The target is an iron-sulfur cluster assembly accessory protein from Bacteroidales, possibly a single domain of it: MKLSEKAKKELTRVLDETGENANGIRIYNSQGCCGTSIQMDVASHAENGETAINIDGIDFYIENVLIETLTDVTLDHNGFGFLMNGLKKESGGCCC

The starting binder is a nanobody, numbered sequentially along its chain: QVQLQESGGGLVQTGGSLRLSCKASGRSFSYLLMAWSRQAPGKQREFVASINYNGGSTYYSGSVKGRFTVSRDNAKETVYLQMNDLKPEDSAVYYCAAAYSLSEHAPEGRYQYWGRGTQVTVSS

Predicted starting complex, target first:
Amino acid sequence: MKLSEKAKKELTRVLDETGENANGIRIYNSQGCCGTSIQMDVASHAENGETAINIDGIDFYIENVLIETLTDVTLDHNGFGFLMNGLKKESGGCCC
Amino acid sequence: QVQLQESGGGLVQTGGSLRLSCKASGRSFSYLLMAWSRQAPGKQREFVASINYNGGSTYYSGSVKGRFTVSRDNAKETVYLQMNDLKPEDSAVYYCAAAYSLSEHAPEGRYQYWGRGTQVTVSS
Repeated sequence: MKLSEKAKKELTRVLDETGENANGIRIYNSQGCCGTSIQMDVASHAENGETAINIDGIDFYIENVLIETLTDVTLDHNGFGFLMNGLKKESGGCCC
Repeated sequence: QVQLQESGGGLVQTGGSLRLSCKASGRSFSYLLMAWSRQAPGKQREFVASINYNGGSTYYSGSVKGRFTVSRDNAKETVYLQMNDLKPEDSAVYYCAAAYSLSEHAPEGRYQYWGRGTQVTVSS
């Protein structure tokens, strides 16, 4: 997984605001009303079933089942939210 | 921890407008996914609207789309629900909810923090 300049700047800003409460970003699957979707949370450490990876100075705690899925993904930010460019379509995208 | 306090509920006539506020306590507001849900007597709580951590993305239930607007002011640590063209079926206790999420939306079970609610009553 790679970071765009916009995503790196925004994640750096968010993590600066968390201070002592979190130091990185957790990426995982979540069950939703439209099936599964990939979610991003602030986090302080990797949980069981997650791998810690540092990308451009930012710590990520990525659910092991997603490592291959995210290999060719670029995490970007369009000013309104984060998006994953190069992600294979799975499910999700709708909101309830 | 995050504490949420709703305000702005009350009695309003059909076709009227009301603005709800939800004040968050804590240093974490700028990375919270925020939502409004409501519960009428004898019914399950239902999703109303949500707004992502920076206000760039909003979602609405079909029953309120076009009538309600969710917004946030991160400097004031407050999220708002502007309710226009109110109907008697909008009568409910309205709850503010929050999750530690940078995602654009989340299922209702993902929200970790909930306010005590504010009553909205729409008379015919």

The site on the target spans a helix running from Glu10 to Thr18, strands carrying Tyr28, Ile38 to Val42, His77 and Phe82, and a loop from Gly79 to Gly81. The binder's CDR1 and CDR2 loops meet the helix, while CDR3 lies along the strands. Every structure and outcome here is computed, with no measurement behind it. Each mutant is built on and compared with the reference, the best design so far.

## Mutant 1

Problem: Estimate whether G56S/H105N improves, impairs or maintains binding.

Solution: It likely impairs binding severely. In the reference, Gly56 of CDR2 grazes target Phe80, and His105 of CDR3 grazes target Gln39. The mutant cannot be placed reliably on the target, and such light contacts do not explain why.

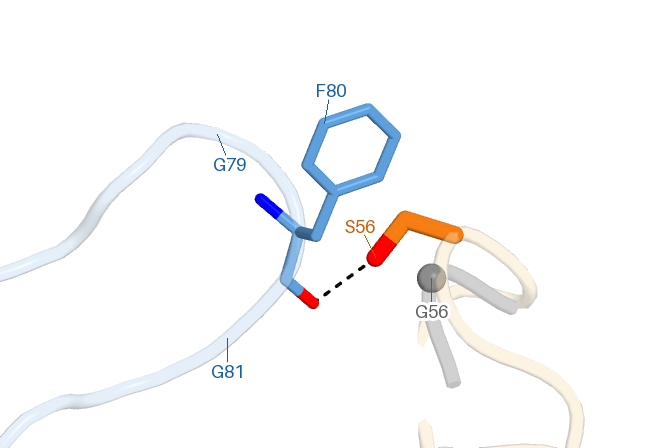
G56S near target Gly79, Phe80 and Gly81, with the old side chain gray, the new one orange and target residues blue. These views use one predicted model apiece and draw its polar contacts as dashes; only those that persist from model to model count as bonds in the text.

## Mutant 2

Problem: Is S103T predicted to improve on the reference?

Solution: No, the two are roughly equal. Ser103 in CDR3 hydrogen-bonds to target Gln39 and the Met40 backbone, whereas threonine only rests against Gln39. Binder Ser101 gains a bond to Gln39, perhaps compensating, although binder Arg110 loses its salt bridge to target Asp41.

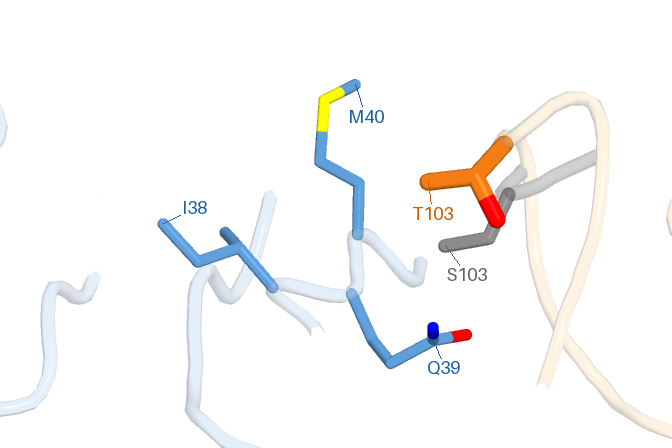
S103T beside target Ile38, Gln39 and Met40.

## Mutant 3

Problem: Would S30D/Y53F be expected to bind differently from the reference?

Solution: Yes, far more weakly, with no dependable pose. Binder Ser30 hydrogen-bonds to target Glu17, which aspartate could repel. Tyr53 in CDR2 bonds to target Glu10 and His77, and phenylalanine lacks the necessary hydroxyl. Either change could be responsible.

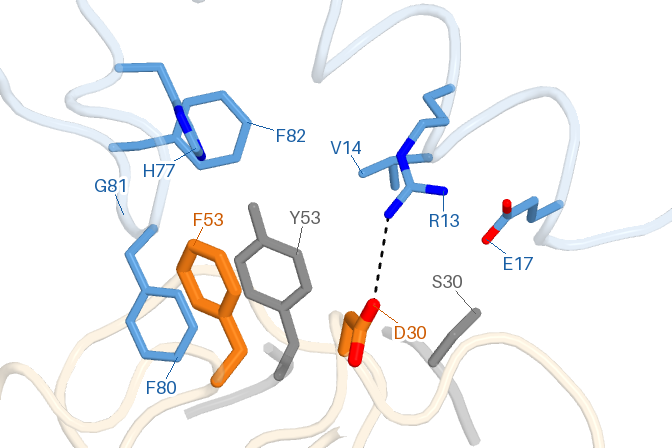
S30D/Y53F with target Val14, Glu17, His77 and Phe82.

## Mutant 4

Problem: Does R27F/Y100K do anything to predicted binding?

Solution: Not really. Position 27 in CDR1 makes no lasting contact with either side chain. In CDR3, Tyr100 skims target Asp41, and lysine skims Asp41 and Val42 without forming a salt bridge.

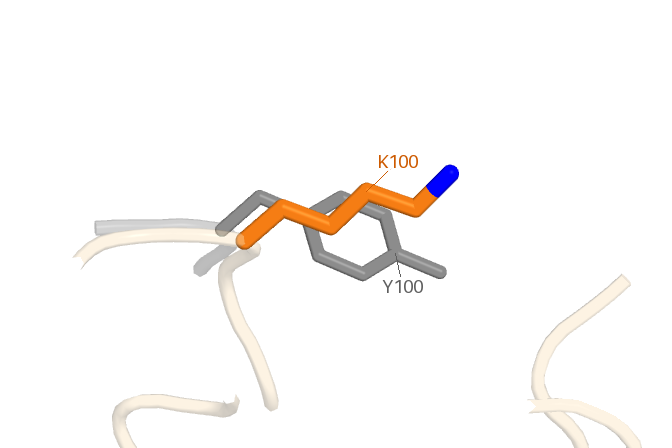
Y100K, with no target residue close enough to draw.

## Mutant 5

Problem: Estimate whether H105Q strengthens, weakens or maintains binding.

Solution: It likely maintains binding. Histidine's glancing contact with target Gln39 becomes a hydrogen bond from the binder's backbone. Such a bond needs no particular side chain, which may be why glutamine offers no advantage.

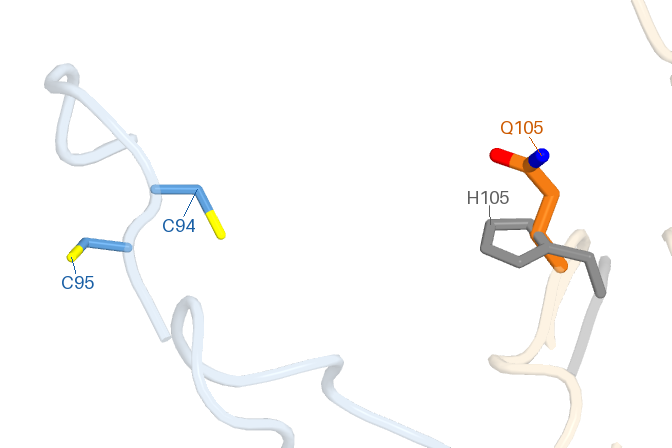
H105Q near target Cys94 and Cys95.

## Mutant 6

Problem: Is Y31N a predicted improvement on the reference?

Solution: No, it is about level. Tyr31 in CDR1 leans on target Thr18 and Val42, while the smaller asparagine hydrogen-bonds to Thr18. The polar contact apparently makes up for the ring.

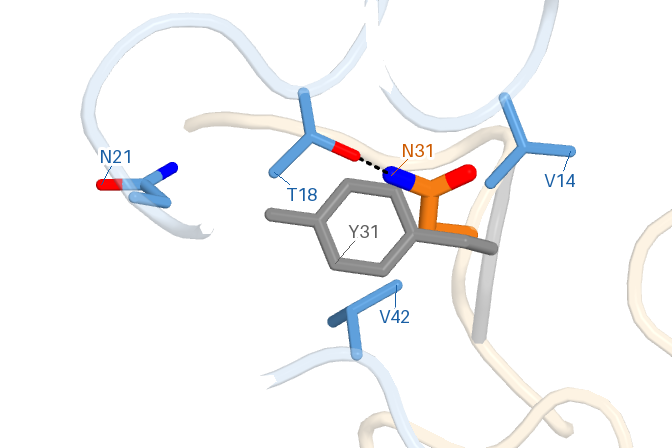
Y31N among target Val14, Thr18, Asn21 and Val42.

## Mutant 7

Problem: Would G56V/S57F change how the binder is expected to hold the target?

Solution: Yes, it would hold more weakly. Both original CDR2 residues just brush target Phe80, and the mutant finds no convincing placement. Glycine permits backbone shapes that other residues resist, so losing it may matter here and in mutant 1, though neither isolates it.

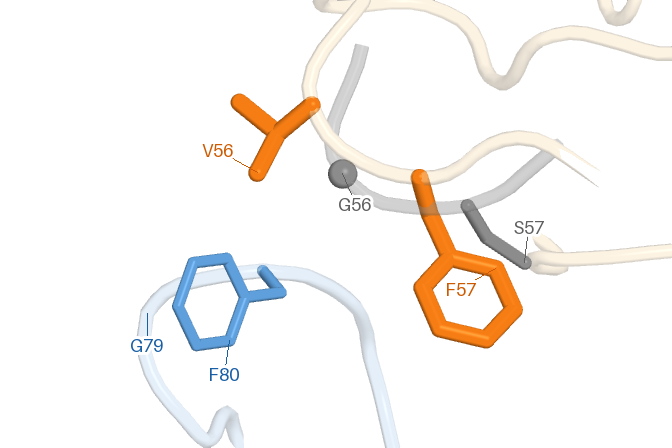
G56V/S57F beside target Gly79 and Phe80.

## Mutant 8

Problem: Does Y53W/P107G affect predicted binding at all?

Solution: Yes, it weakens it greatly, leaving the pose uncertain. Tryptophan is bulkier than Tyr53 and lacks the hydroxyl suited to target Glu10 and His77. Pro107 sits against target Gly32, and glycine may loosen CDR3 there. The two effects cannot be separated.

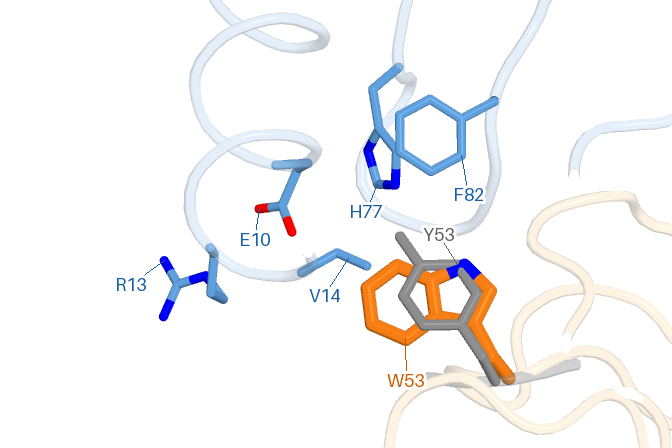
Y53W among target Glu10, Val14, His77 and Phe82.

## Mutant 9

Problem: Estimate whether E104P helps, harms or preserves binding.

Solution: It likely preserves binding. Glu104 in CDR3 only grazes target Gly81 and Phe82, and proline makes no persistent contact, so little seems to be lost.

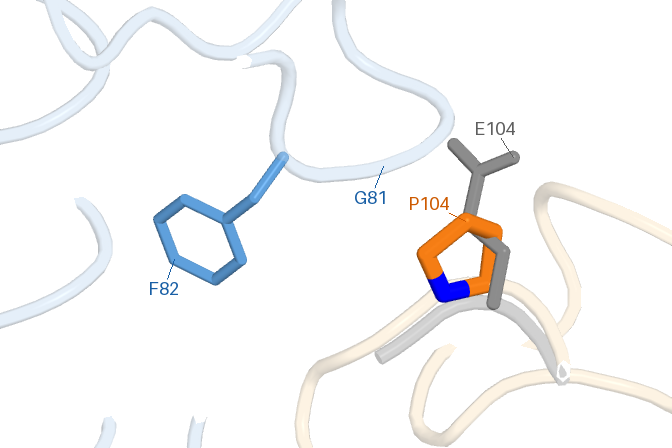
E104P near target Gly81 and Phe82.

## Mutant 10

Problem: Is Y100H/A106P predicted to outdo the reference?

Solution: Yes, by a wide margin, and it becomes the new reference. Tyr100 merely skims target Asp41, but His100 forms a backbone-to-backbone hydrogen bond with target Val42. Ala106 has no steady partner, while Pro106 brushes target Tyr28 and Gln39. Binder Leu102 now also reaches Val42, and binder Pro107 reaches Gln39. Proline may stiffen CDR3 in a shape that fits the strand, but neither change can claim the credit alone.

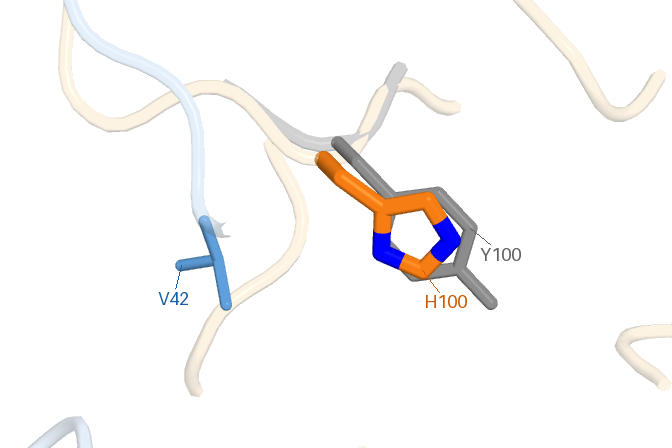
Y100H beside target Val42.

## Mutant 11

Problem: Would R27S/S28K be expected to bind any differently?

Solution: No, essentially the same. In CDR1, Arg27 now lies against target Asn21, a contact that serine gives up. Lys28 presses on target Glu17, which Ser28 only grazes, but forms no salt bridge. One peripheral contact seems to replace another.

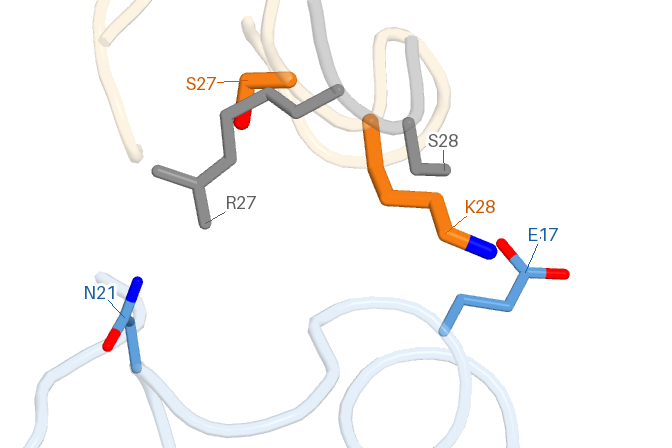
R27S/S28K near target Glu17 and Asn21.

## Mutant 12

Problem: Does S101V/P107L do anything to modelled binding?

Solution: Yes, it weakens it sharply, and no trustworthy pose emerges. Binder Ser101 skirts the target strand from Gln39 to Asp41, where branched valine may be cramped. Binder Pro107 rests on target Ser30 and Gln39, and leucine, like glycine earlier, removes its backbone restraint.

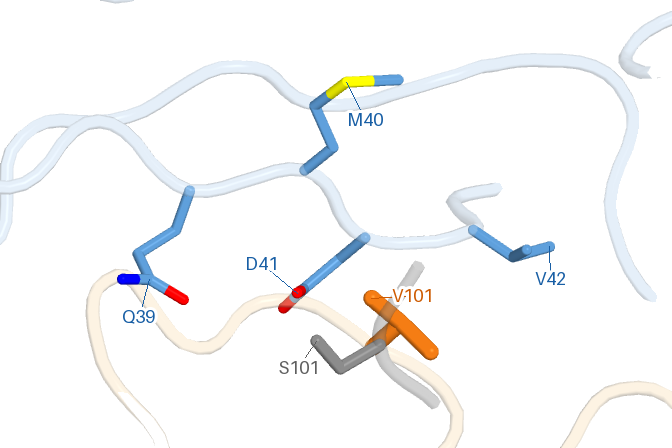
S101V laid onto the reference pose, beside target Gln39 to Val42.

## Mutant 13

Problem: Estimate whether S30R improves, impairs or maintains binding.

Solution: It likely improves binding, and the change is carried forward. The contacts do not explain this: binder Ser30 hydrogen-bonds to target Glu17, while arginine has no stable partner. Longer-range attraction to the helix's glutamates is one possibility, consistent with the poor showing of the mutant containing S30D.

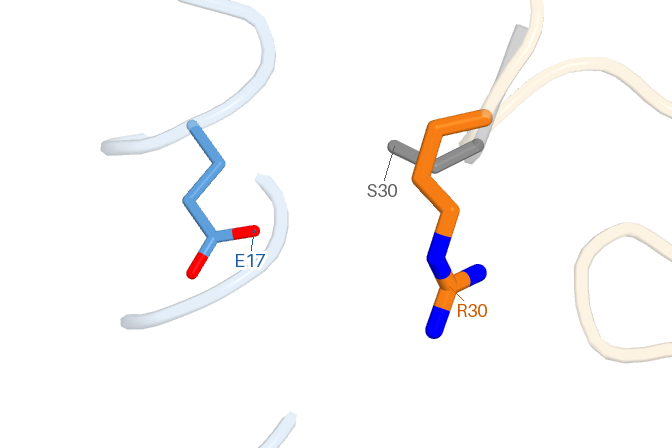
S30R near target Glu17.

## Mutant 14

Problem: Is R27G/Y31T predicted to improve on the reference?

Solution: Yes, and it takes over as the reference. Neither Arg27 nor Gly27 holds the target steadily. Tyr31 at this stage lies against target Val14 and Glu17 and hydrogen-bonds to Glu17. Threonine still touches both but bonds to target Thr18 instead. A compact polar residue may suit this helix, though asparagine was neutral earlier and Gly27 could contribute through loop shape.

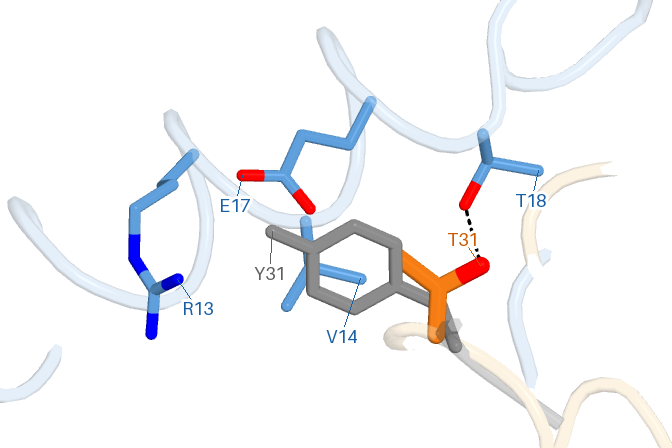
Y31T against target Val14, Glu17 and Thr18.

## Mutant 15

Problem: Would G56D/L102T be expected to bind differently from the reference?

Solution: Yes, much more weakly, with no reliable placement. Leu102 in CDR3 nestles among target Val14, Met40, Val42 and Phe82 and pairs its backbone with Met40. Shorter, polar threonine is probably a poor match for this hydrophobic pocket. Aspartate also displaces Gly56 beside target Phe80, so the cause remains ambiguous.

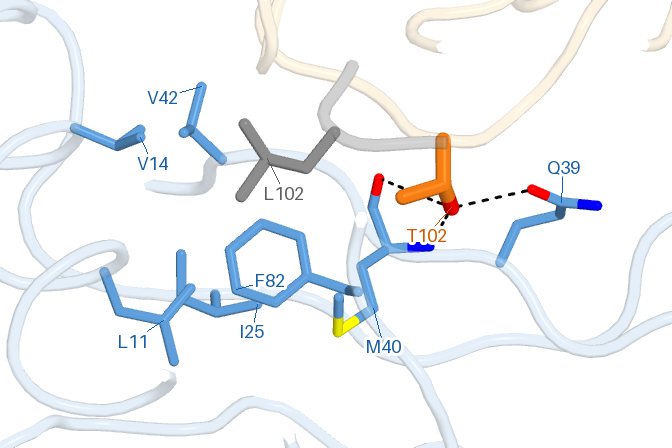
L102T among target Val14, Met40, Val42 and Phe82.

## Mutant 16

Problem: Does N52Y/R110Y alter predicted binding?

Solution: Yes, it weakens it heavily, and the pose is unresolved. Asn52 in CDR2 hydrogen-bonds to the backbone of target Phe80, where tyrosine may be too large. Binder Arg110, despite the like charge of target Arg26 nearby, lies against and bonds to target Tyr28 and forms a salt bridge with Asp41. Uncharged tyrosine cannot supply that bridge.

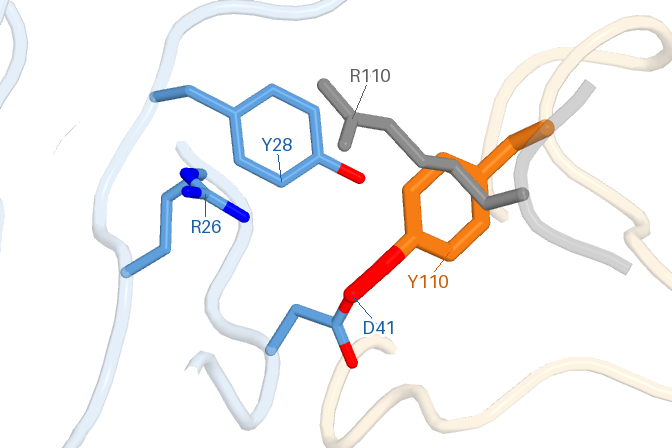
R110Y near target Arg26, Tyr28 and Asp41.

## Mutant 17

Problem: Estimate whether S103N/H105N raises, lowers or maintains affinity.

Solution: It likely lowers affinity a great deal. Asn103 keeps serine's bond to the target Met40 backbone but trades the one to Gln39 for the Ile38 backbone. Asn105 loses the backbone bond that His105 now makes to Gln39. The pose shifts, and binder Thr31 leaves the helix for target Val42. The new contacts apparently cannot repay those losses.

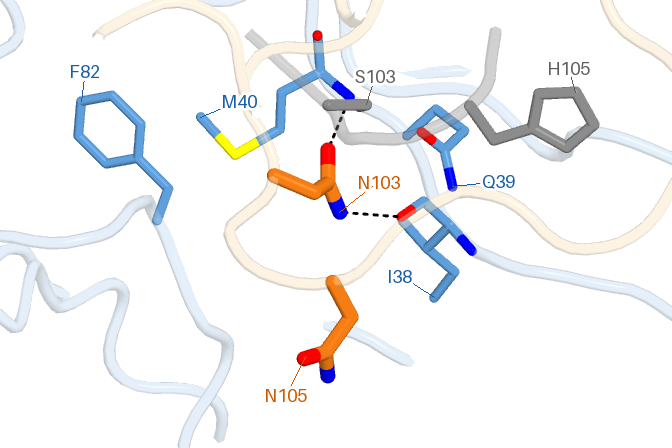
S103N/H105N with target Ile38, Gln39, Met40 and Phe82.

## Mutant 18

Problem: Is Y53H/L102V a predicted step forward from the reference?

Solution: No, it is a large step backward. His53 retains tyrosine's bond to target Glu10 but loses the bond to His77 and the close fit against Glu10, Val14 and Phe82. Val102 keeps most of leucine's contacts but no longer reaches target Val42. Both smaller side chains probably leave hydrophobic surface poorly covered, even though binder Ser101 gains a bond to the target Met40 backbone.

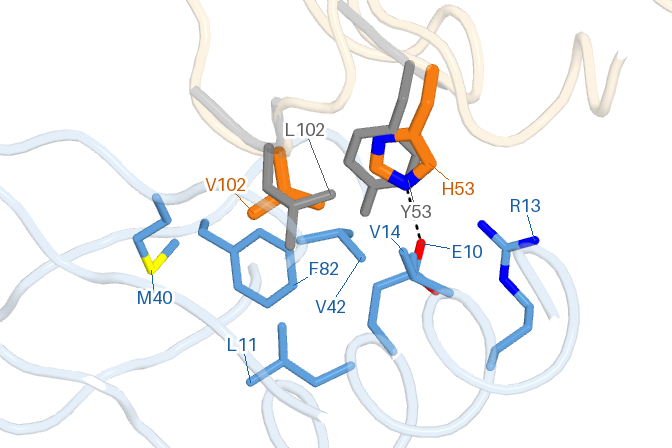
Y53H/L102V among target Glu10, Val14, Met40, Val42 and Phe82.

## Mutant 19

Problem: Would T31Y/H105R be expected to bind any differently?

Solution: Yes, far more weakly. The restored Tyr31 only grazes target Val14 and Glu17 and lacks threonine's bond to Thr18. Arg105 preserves histidine's backbone bond to target Gln39, but binder Asn54 loses its bond to the target Gly79 backbone. The visible losses point toward position 31, although arginine may share the blame.

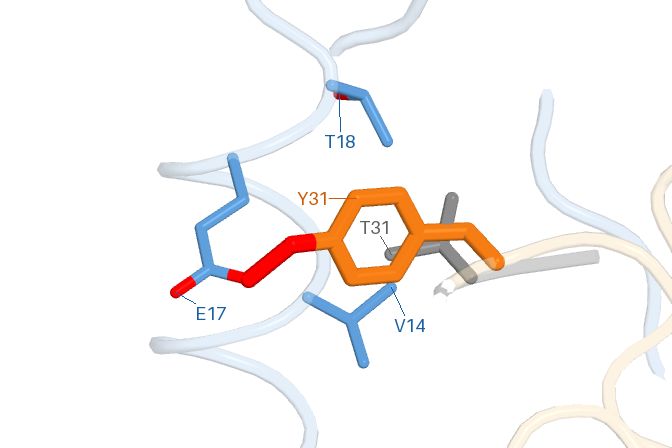
T31Y beside target Val14, Glu17 and Thr18.

## What the target wants

The best design overall is mutant 14, which carries R27G/S30R/Y31T/Y100H/A106P and is predicted to bind far better than the start, with a confidently modelled interface: QVQLQESGGGLVQTGGSLRLSCKASGGSFRTLLMAWSRQAPGKQREFVASINYNGGSTYYSGSVKGRFTVSRDNAKETVYLQMNDLKPEDSAVYYCAAAHSLSEHPPEGRYQYWGRGTQVTVSS

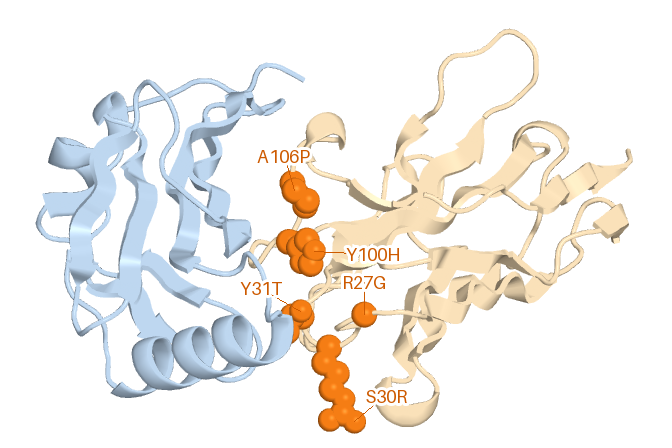
The whole final complex, with the target pale blue, the binder pale orange and side chains that differ from the start as orange spheres.

The predictions favor a CDR3 that follows the target strand from Gln39 to Val42, with backbone bonds from binder His100, Leu102 and His105. Position 102 calls for a hydrophobic side chain long enough to reach target Val14, Met40, Val42 and Phe82, and position 103 for a small hydroxyl-bearing one. Prolines at 106 and 107 plausibly hold the loop's shape, while Arg110 supplies a positive charge for target Asp41.

Along the helix, they favor binder Tyr53, whose hydroxyl serves target Glu10 and His77 while its ring covers Val14 and Phe82, together with a small polar Thr31 and a positive Arg30. Binder Asn52 and Asn54 secure the backbone of the target loop at Phe80 and Gly79.

Binder positions 27, 28 and 104 appear tolerant. The predictions discourage replacing Tyr53, Gly56 or Pro107, shortening Leu102, placing an acid at 30, putting asparagine at 103 or 105, and exchanging Asn52 or Arg110 for tyrosine. These warnings all come from paired changes, so each is less certain individually.